# Tuning a minibinder against a beta-glucosidase

Our target is a beta-glucosidase from Luteococcus, possibly just one domain of it.

Target sequence: MKSTNYTSTFIAVAEDCPAINAQIPQAASKGPTIASLQHELLSGRPYELTSDDLIFRVHALRKGLDPDDGEARAAFFSTSQACLRSSPLAKRYGWALHHEADGRVALVGLGSELHDELSRDASLTQTRALRSRRRAAS

Starting minibinder: QKSPSGFYGSDPEAMKKIAKKNLPGISDSLASLLVKAFREAGVDLEKTVEDAVEYLMKNSGKSEDEAWKLWEKFVDALDNQ

Predicted complex (target, then binder):
Amino acid sequence: MKSTNYTSTFIAVAEDCPAINAQIPQAASKGPTIASLQHELLSGRPYELTSDDLIFRVHALRKGLDPDDGEARAAFFSTSQACLRSSPLAKRYGWALHHEADGRVALVGLGSELHDELSRDASLTQTRALRSRRRAAS
Amino acid sequence: QKSPSGFYGSDPEAMKKIAKKNLPGISDSLASLLVKAFREAGVDLEKTVEDAVEYLMKNSGKSEDEAWKLWEKFVDALDNQ
């Protein structure tokens, strides 16, 4: 079994995130997106879900699986899954992600005082969401 | 029961279909390489996007400019899922 959980970790927005402030992703005309589902599940409920809980729940919702199905969850994590560094929330919408010591996750919006505090917190593992764009030549 | 199945945005077969739909004309093998590069970059906190693009260049023969264009289009397509 392979986990996406991290502890005491701050995932900063991507270096090339286009958002200046946190933005609420909208569902597409054909239904919810990965971003809108992740935002809906985390917004207003800070530190209730681990990364694994979030990622599996989005998977279950999109596949029509029971999110409490332990066998489906075990099968899902039998292969490596991308962590929240790949989340469009952090890559495009200006939402950093904070994993607490017990692995529970909260959204932390660009432009907030909490974002500034956590981004400077040396007790946290500091990493960034994956860039989408090539760096300009320097 | 086939591996890998699972998370829609990280399911390799779903990602491959997204690549082929959104980057018309790419080969099946190139789509598979894109999916592998993306998944490996996202699995490890120490991996970088540069590692993914280098993997694409090395295994496809694409130039750096071409590999970055493919990466950027693929990531945009994934982020809109």

Every structure here is computed rather than measured, and each change in binding reflects how a prediction model rates that variant's interface.

## 1. E50I + E64R + E72D

We begin with E50I + E64R + E72D, which comes out far behind the starting design in the prediction. Binder E50, on helix 3, forms salt bridges with target R131 and R135. On helix 4, E64 pairs with target R134 and E72 hydrogen-bonds to its backbone. The variant cannot be placed reliably, plausibly because it removes acids and adds a positive charge beside an arginine-rich stretch.

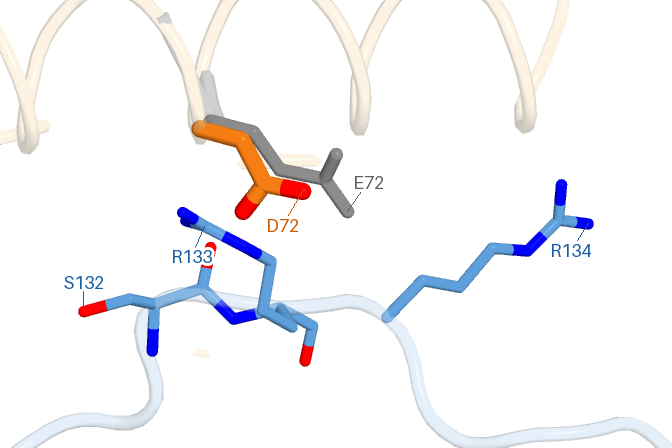
E72D laid onto the earlier pose beside S132, R133 and R134, with the old side chain gray, the new one orange and target residues blue. The close-ups each come from a single predicted structure, whose polar contacts are dashed; the description keeps to bonds found in a majority of the models.

## 2. P4Y + D65E + E72D

With P4Y + D65E + E72D, computed binding goes down. Binder P4 has no lasting contact, while D65 pairs with target R134. Both acids keep their charge, so their reach may matter, but without a dependable pose we cannot rule out the tyrosine.

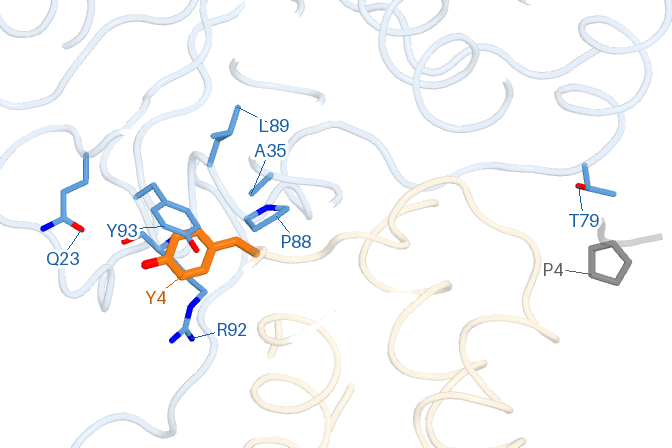
P4Y laid onto the earlier pose, with target P88, L89, R92 and Y93.

## 3. A41E + W71Q

A41E + W71Q scores far below the starting design. The backbone of binder A41, in helix 2, hydrogen-bonds to target R85, and W71 only grazes target R131 and S132. No clear pose emerges. Glutamate may crowd the site, or the binder's fold may need the tryptophan.

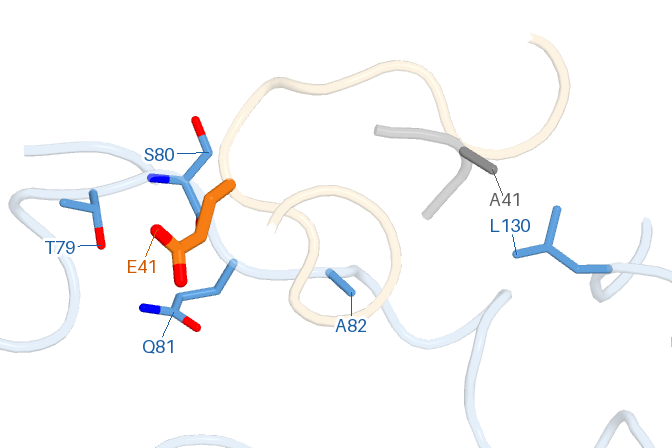
A41E laid onto the earlier pose, with target S80, Q81, A82 and L130.

## 4. F7T + W68D

F7T + W68D underperforms in silico, and its placement is uncertain. Binder F7, in the N-terminal loop, rests against target I34, V58 and H59, while W68 on helix 4 lies against target R133 and R134. Two aromatic surfaces go at once, so we cannot divide the blame.

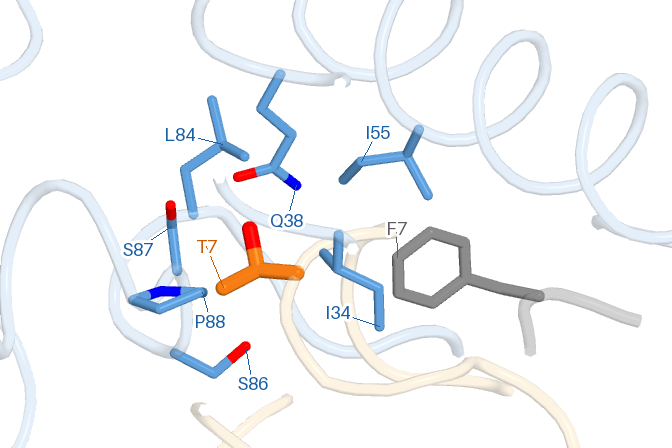
F7T laid onto the earlier pose, with target I34, I55 and L84.

## 5. G6M + Y8P + E72N

G6M + Y8P + E72N is predicted to destabilize the complex severely. Binder G6 makes no regular contact, Y8 brushes target I34 and R62, and E72 meets target R133 and R134. Losing glycine and adding proline could restrict the loop, though the model offers no trustworthy pose to check.

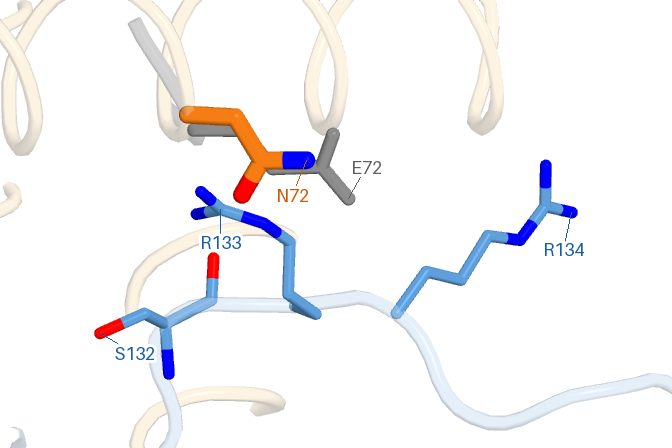
E72N laid onto the earlier pose, with target S132, R133 and R134.

## 6. Y8V

Y8V leaves computed binding about level. The tyrosine only skims target I34 and R62, and valine still skims I34, so the ring appears to contribute little.

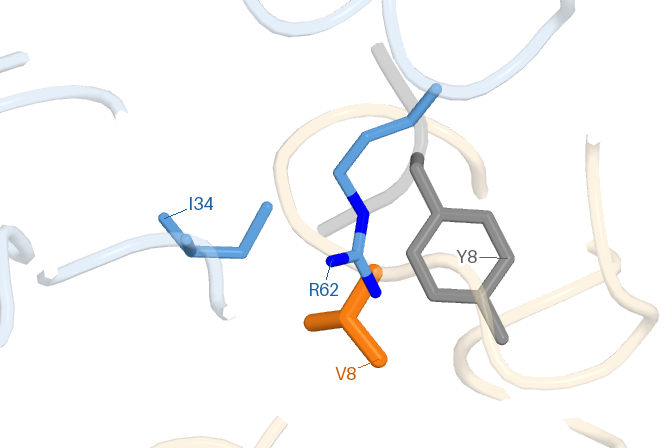
Y8V with target I34 and R62.

## 7. Y8I + D65N

Y8I + D65N also ties in the prediction. Isoleucine lightly touches target R62. At binder position 65, a hydrogen bond replaces the salt bridge to target R134, suggesting that a neutral polar partner can suffice. Binder L45 stops packing against target R85. We still keep the starting design.

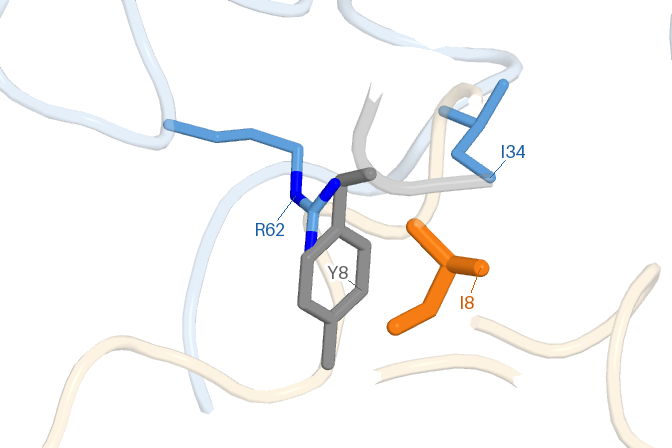
Y8I with target I34 and R62.

## 8. V49A

V49A comes out ahead in the prediction. On helix 3, valine packs against target L130 and R131, whereas alanine keeps only R131. Binder W71 gains a hydrogen bond to that arginine's backbone, although binder D11 loses its salt bridge with target K63. The smaller side chain may let this target segment settle better. This becomes the working design.

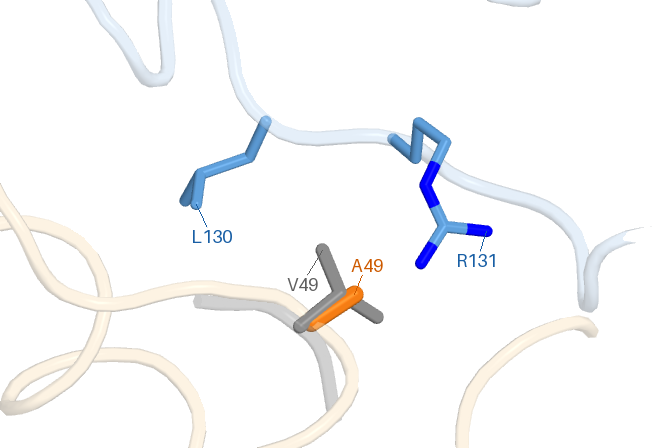
V49A with target L130 and R131.

## 9. S3Y + Y8F + D79W

S3Y + Y8F + D79W scores below the working design. Binder Y3 finds new packing on target P32, L37, L61 and R62, and F8 adds target S86 to I34. On helix 4, W79 covers target S87, P88, K91 and R92, but gives up the aspartate's salt bridge to K91. Perhaps the extra packing cannot repay that loss.

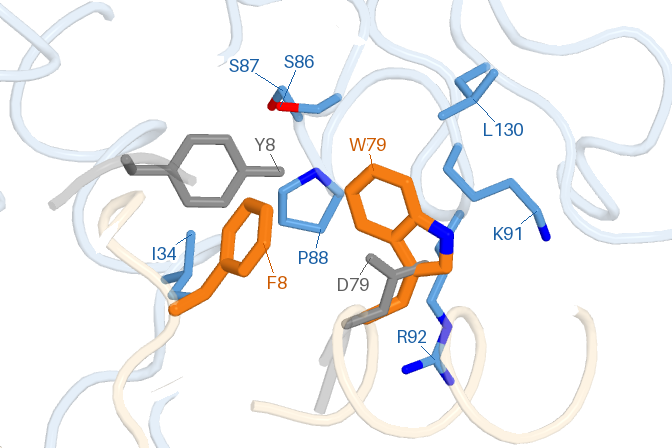
D79W and Y8F with target I34, S86, P88, K91 and R92.

## 10. K2D + P4W + W68Q

Computed binding drops sharply with K2D + P4W + W68Q, and the pose is unresolved. Neither K2 nor P4 holds on to the target, so losing W68's packing against target R133 and R134 is our leading suspect.

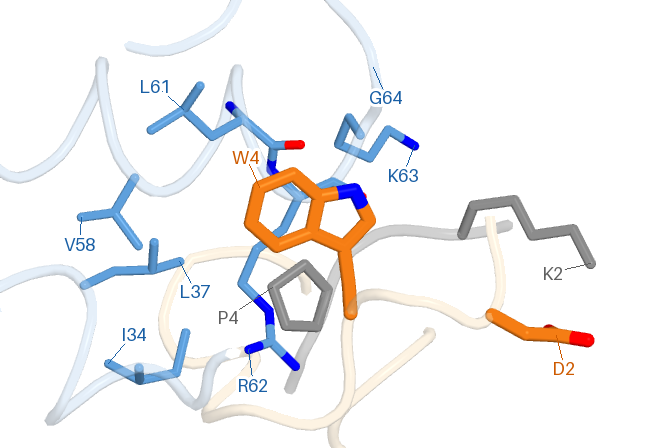
P4W and K2D laid onto the earlier pose, with target L61, R62 and K63.

## 11. W68D

W68D alone falls far behind in the prediction, with no reliable pose. An acid might seem a natural partner for target R133 and R134. But tryptophan offers a broad face for arginines to lie against, and charge apparently cannot replace it.

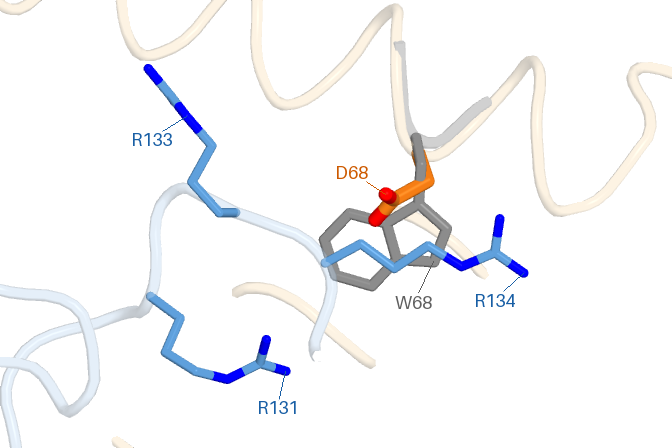
W68D laid onto the earlier pose, with target R131, R133 and R134.

## 12. S10T

S10T makes no appreciable difference in silico, and we keep serine. This loop position trades glancing contacts with target H59, F76 and Q81 for an equally faint one with target I34.

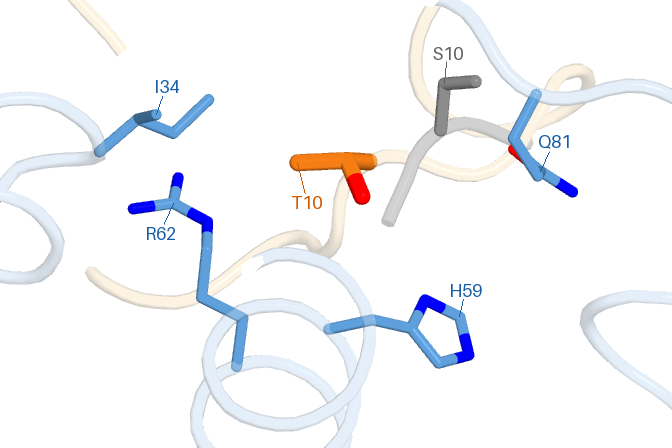
S10T with target I34, H59, R62 and Q81.

## 13. G42S + L45P

G42S + L45P outperforms the working design in silico and takes its place. In helix 2, S42 keeps glycine's backbone hydrogen bond with target C83 and adds packing on target A82. In the following loop, L45's packing on target Y6 and R85 and its backbone bond to target T127 fade to light touches. Serine's packing or proline's rigidity could explain the gain, but neither is tested alone.

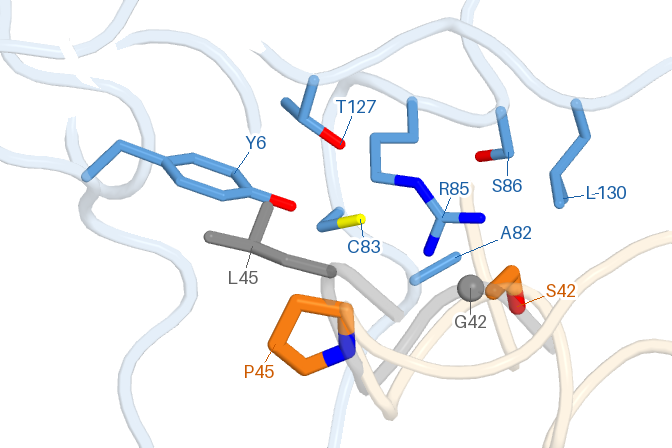
G42S and L45P with target Y6, A82, C83, R85 and T127.

## 14. Y8Q + W68D

Y8Q + W68D scores far below the new working design. Binder position 8 moves from target I34 to R62. D68 hydrogen-bonds to the backbone of target R134, but the tryptophan's packing is gone. Although binder E50 and V53 gain contacts nearby, the E50 and D65 salt bridges to target R131 and R134 disappear, as does W71's hydrogen bond. W68 may therefore organize this whole patch.

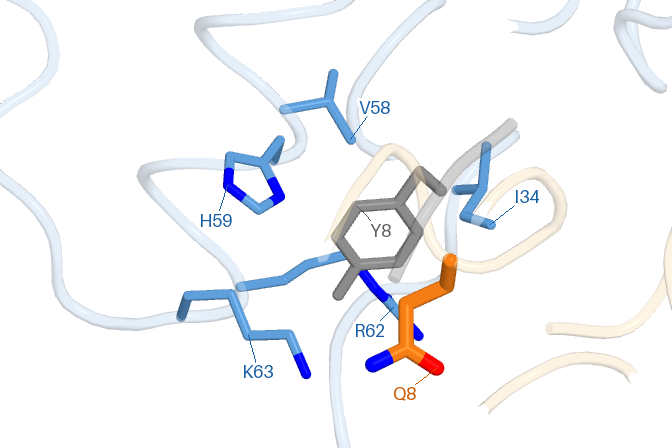
Y8Q with target I34, H59 and R62.

## 15. F7Q + T48Q + E72I

F7Q + T48Q + E72I is predicted to stabilize the complex greatly, and we carry all three forward. Binder Q7 leaves target H59, hydrogen-bonds to the backbone of target P32 and packs on R62. In the loop before helix 3, where threonine made only faint contact, Q48 bonds to the backbone of target A129 and R131 and packs on L130. I72 keeps the packing on target R133 but loses the bond to R134.

The pose also shifts, bringing the backbones of binder Y8 and S10 into hydrogen bonds with target R62 and H59, while S42 loses its backbone-to-backbone bond with target C83. Glutamine's long reach and polar tip seem well suited to exposed backbone, though we cannot credit any single mutation.

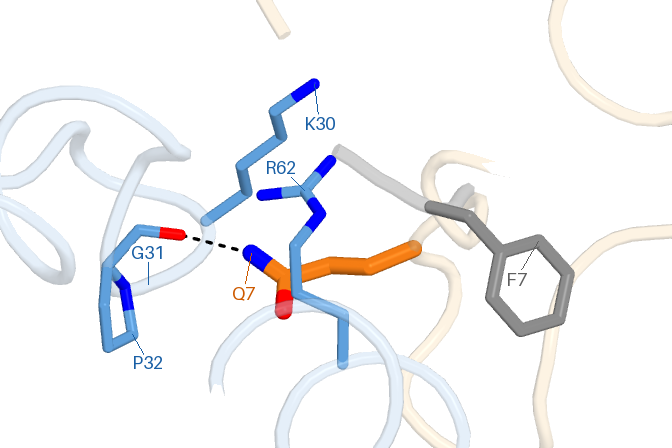
F7Q with target K30, G31, P32 and R62, the old binder laid onto the new pose.

## 16. K2A + G6S + Y8F

With K2A + G6S + Y8F, computed binding goes down steeply. Binder positions 2 and 6 have no lasting contacts before or after. Yet the pose moves, and both position 8 and binder S3 lose their hydrogen bonds to target R62. Since position 8 bonds through its backbone, a changed loop shape is a plausible cause.

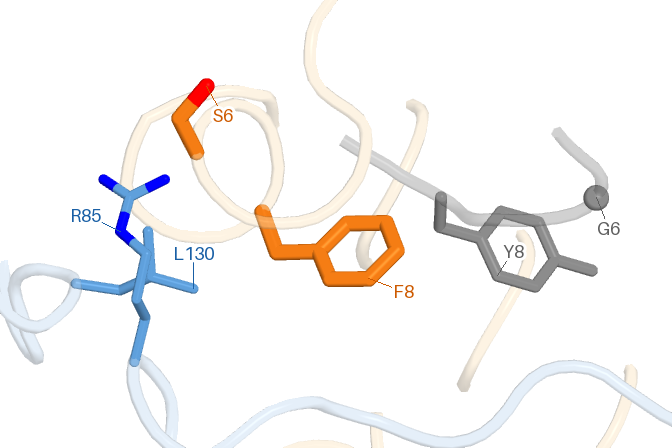
Y8F and G6S with target R85 and L130, the old binder laid onto the new pose.

## 17. A41D + Q48E + E64Q

A41D + Q48E + E64Q underperforms badly in silico and yields no dependable pose. Binder A41 and Q48 both pack on target L130, where added charge may be unwelcome. Glutamate also lacks the amide that lets Q48 donate hydrogen bonds to backbone, and Q64 cannot form a salt bridge with target R134. Any of these could contribute.

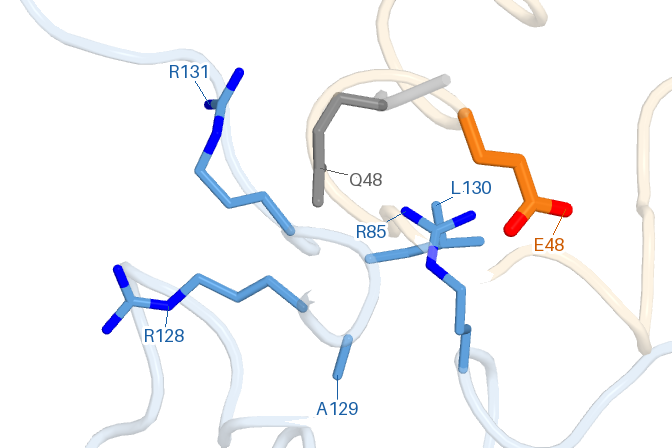
Q48E laid onto the earlier pose, with target R85, A129, L130 and R131.

## What this target wants

The best design is variant 15, carrying F7Q + G42S + L45P + T48Q + V49A + E72I. It comes out far ahead of the start, with a confidently predicted interface.

Final sequence: QKSPSGQYGSDPEAMKKIAKKNLPGISDSLASLLVKAFREASVDPEKQAEDAVEYLMKNSGKSEDEAWKLWIKFVDALDNQ

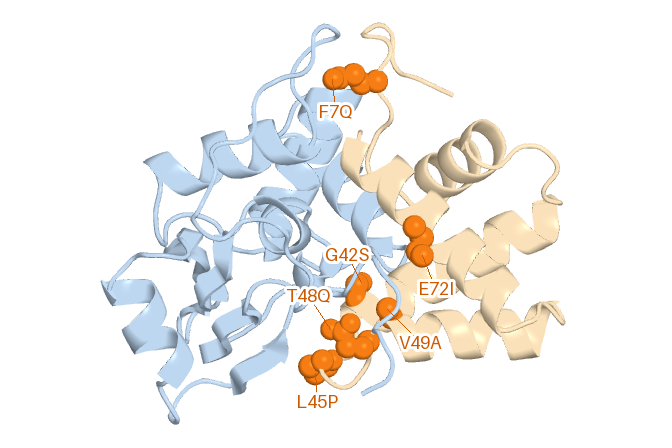
The whole final complex, with the target pale blue, the binder pale orange and side chains that differ from the start as orange spheres.

Along target R131 to R134, the predictions favor packing surrounded by acids. Binder W68 has the clearest support, with E50, E64 and D65 supplying salt bridges. Position 65 appears to tolerate asparagine, and 72 can be hydrophobic. Further along helix 4, D76 and D79 meet the basic patch at target K91 and R92.

In the middle, the predictions favor small residues at binder 41, 42 and 49, proline at 45 and glutamine at 48, allowing backbone bonds to target R85 and hydrogen bonds along T127 to R131. Near target P32, H59 and R62, they favor a polar binder loop with Q7 and available backbone. Apart from A49, the new residues are supported only in combination.

Above all, avoid trading W68 for a smaller polar residue. Be wary, too, of acids at 41 or 48, of removing the charge at 64 or 79, and of disturbing the loop around G6, though these warnings come from combined mutations.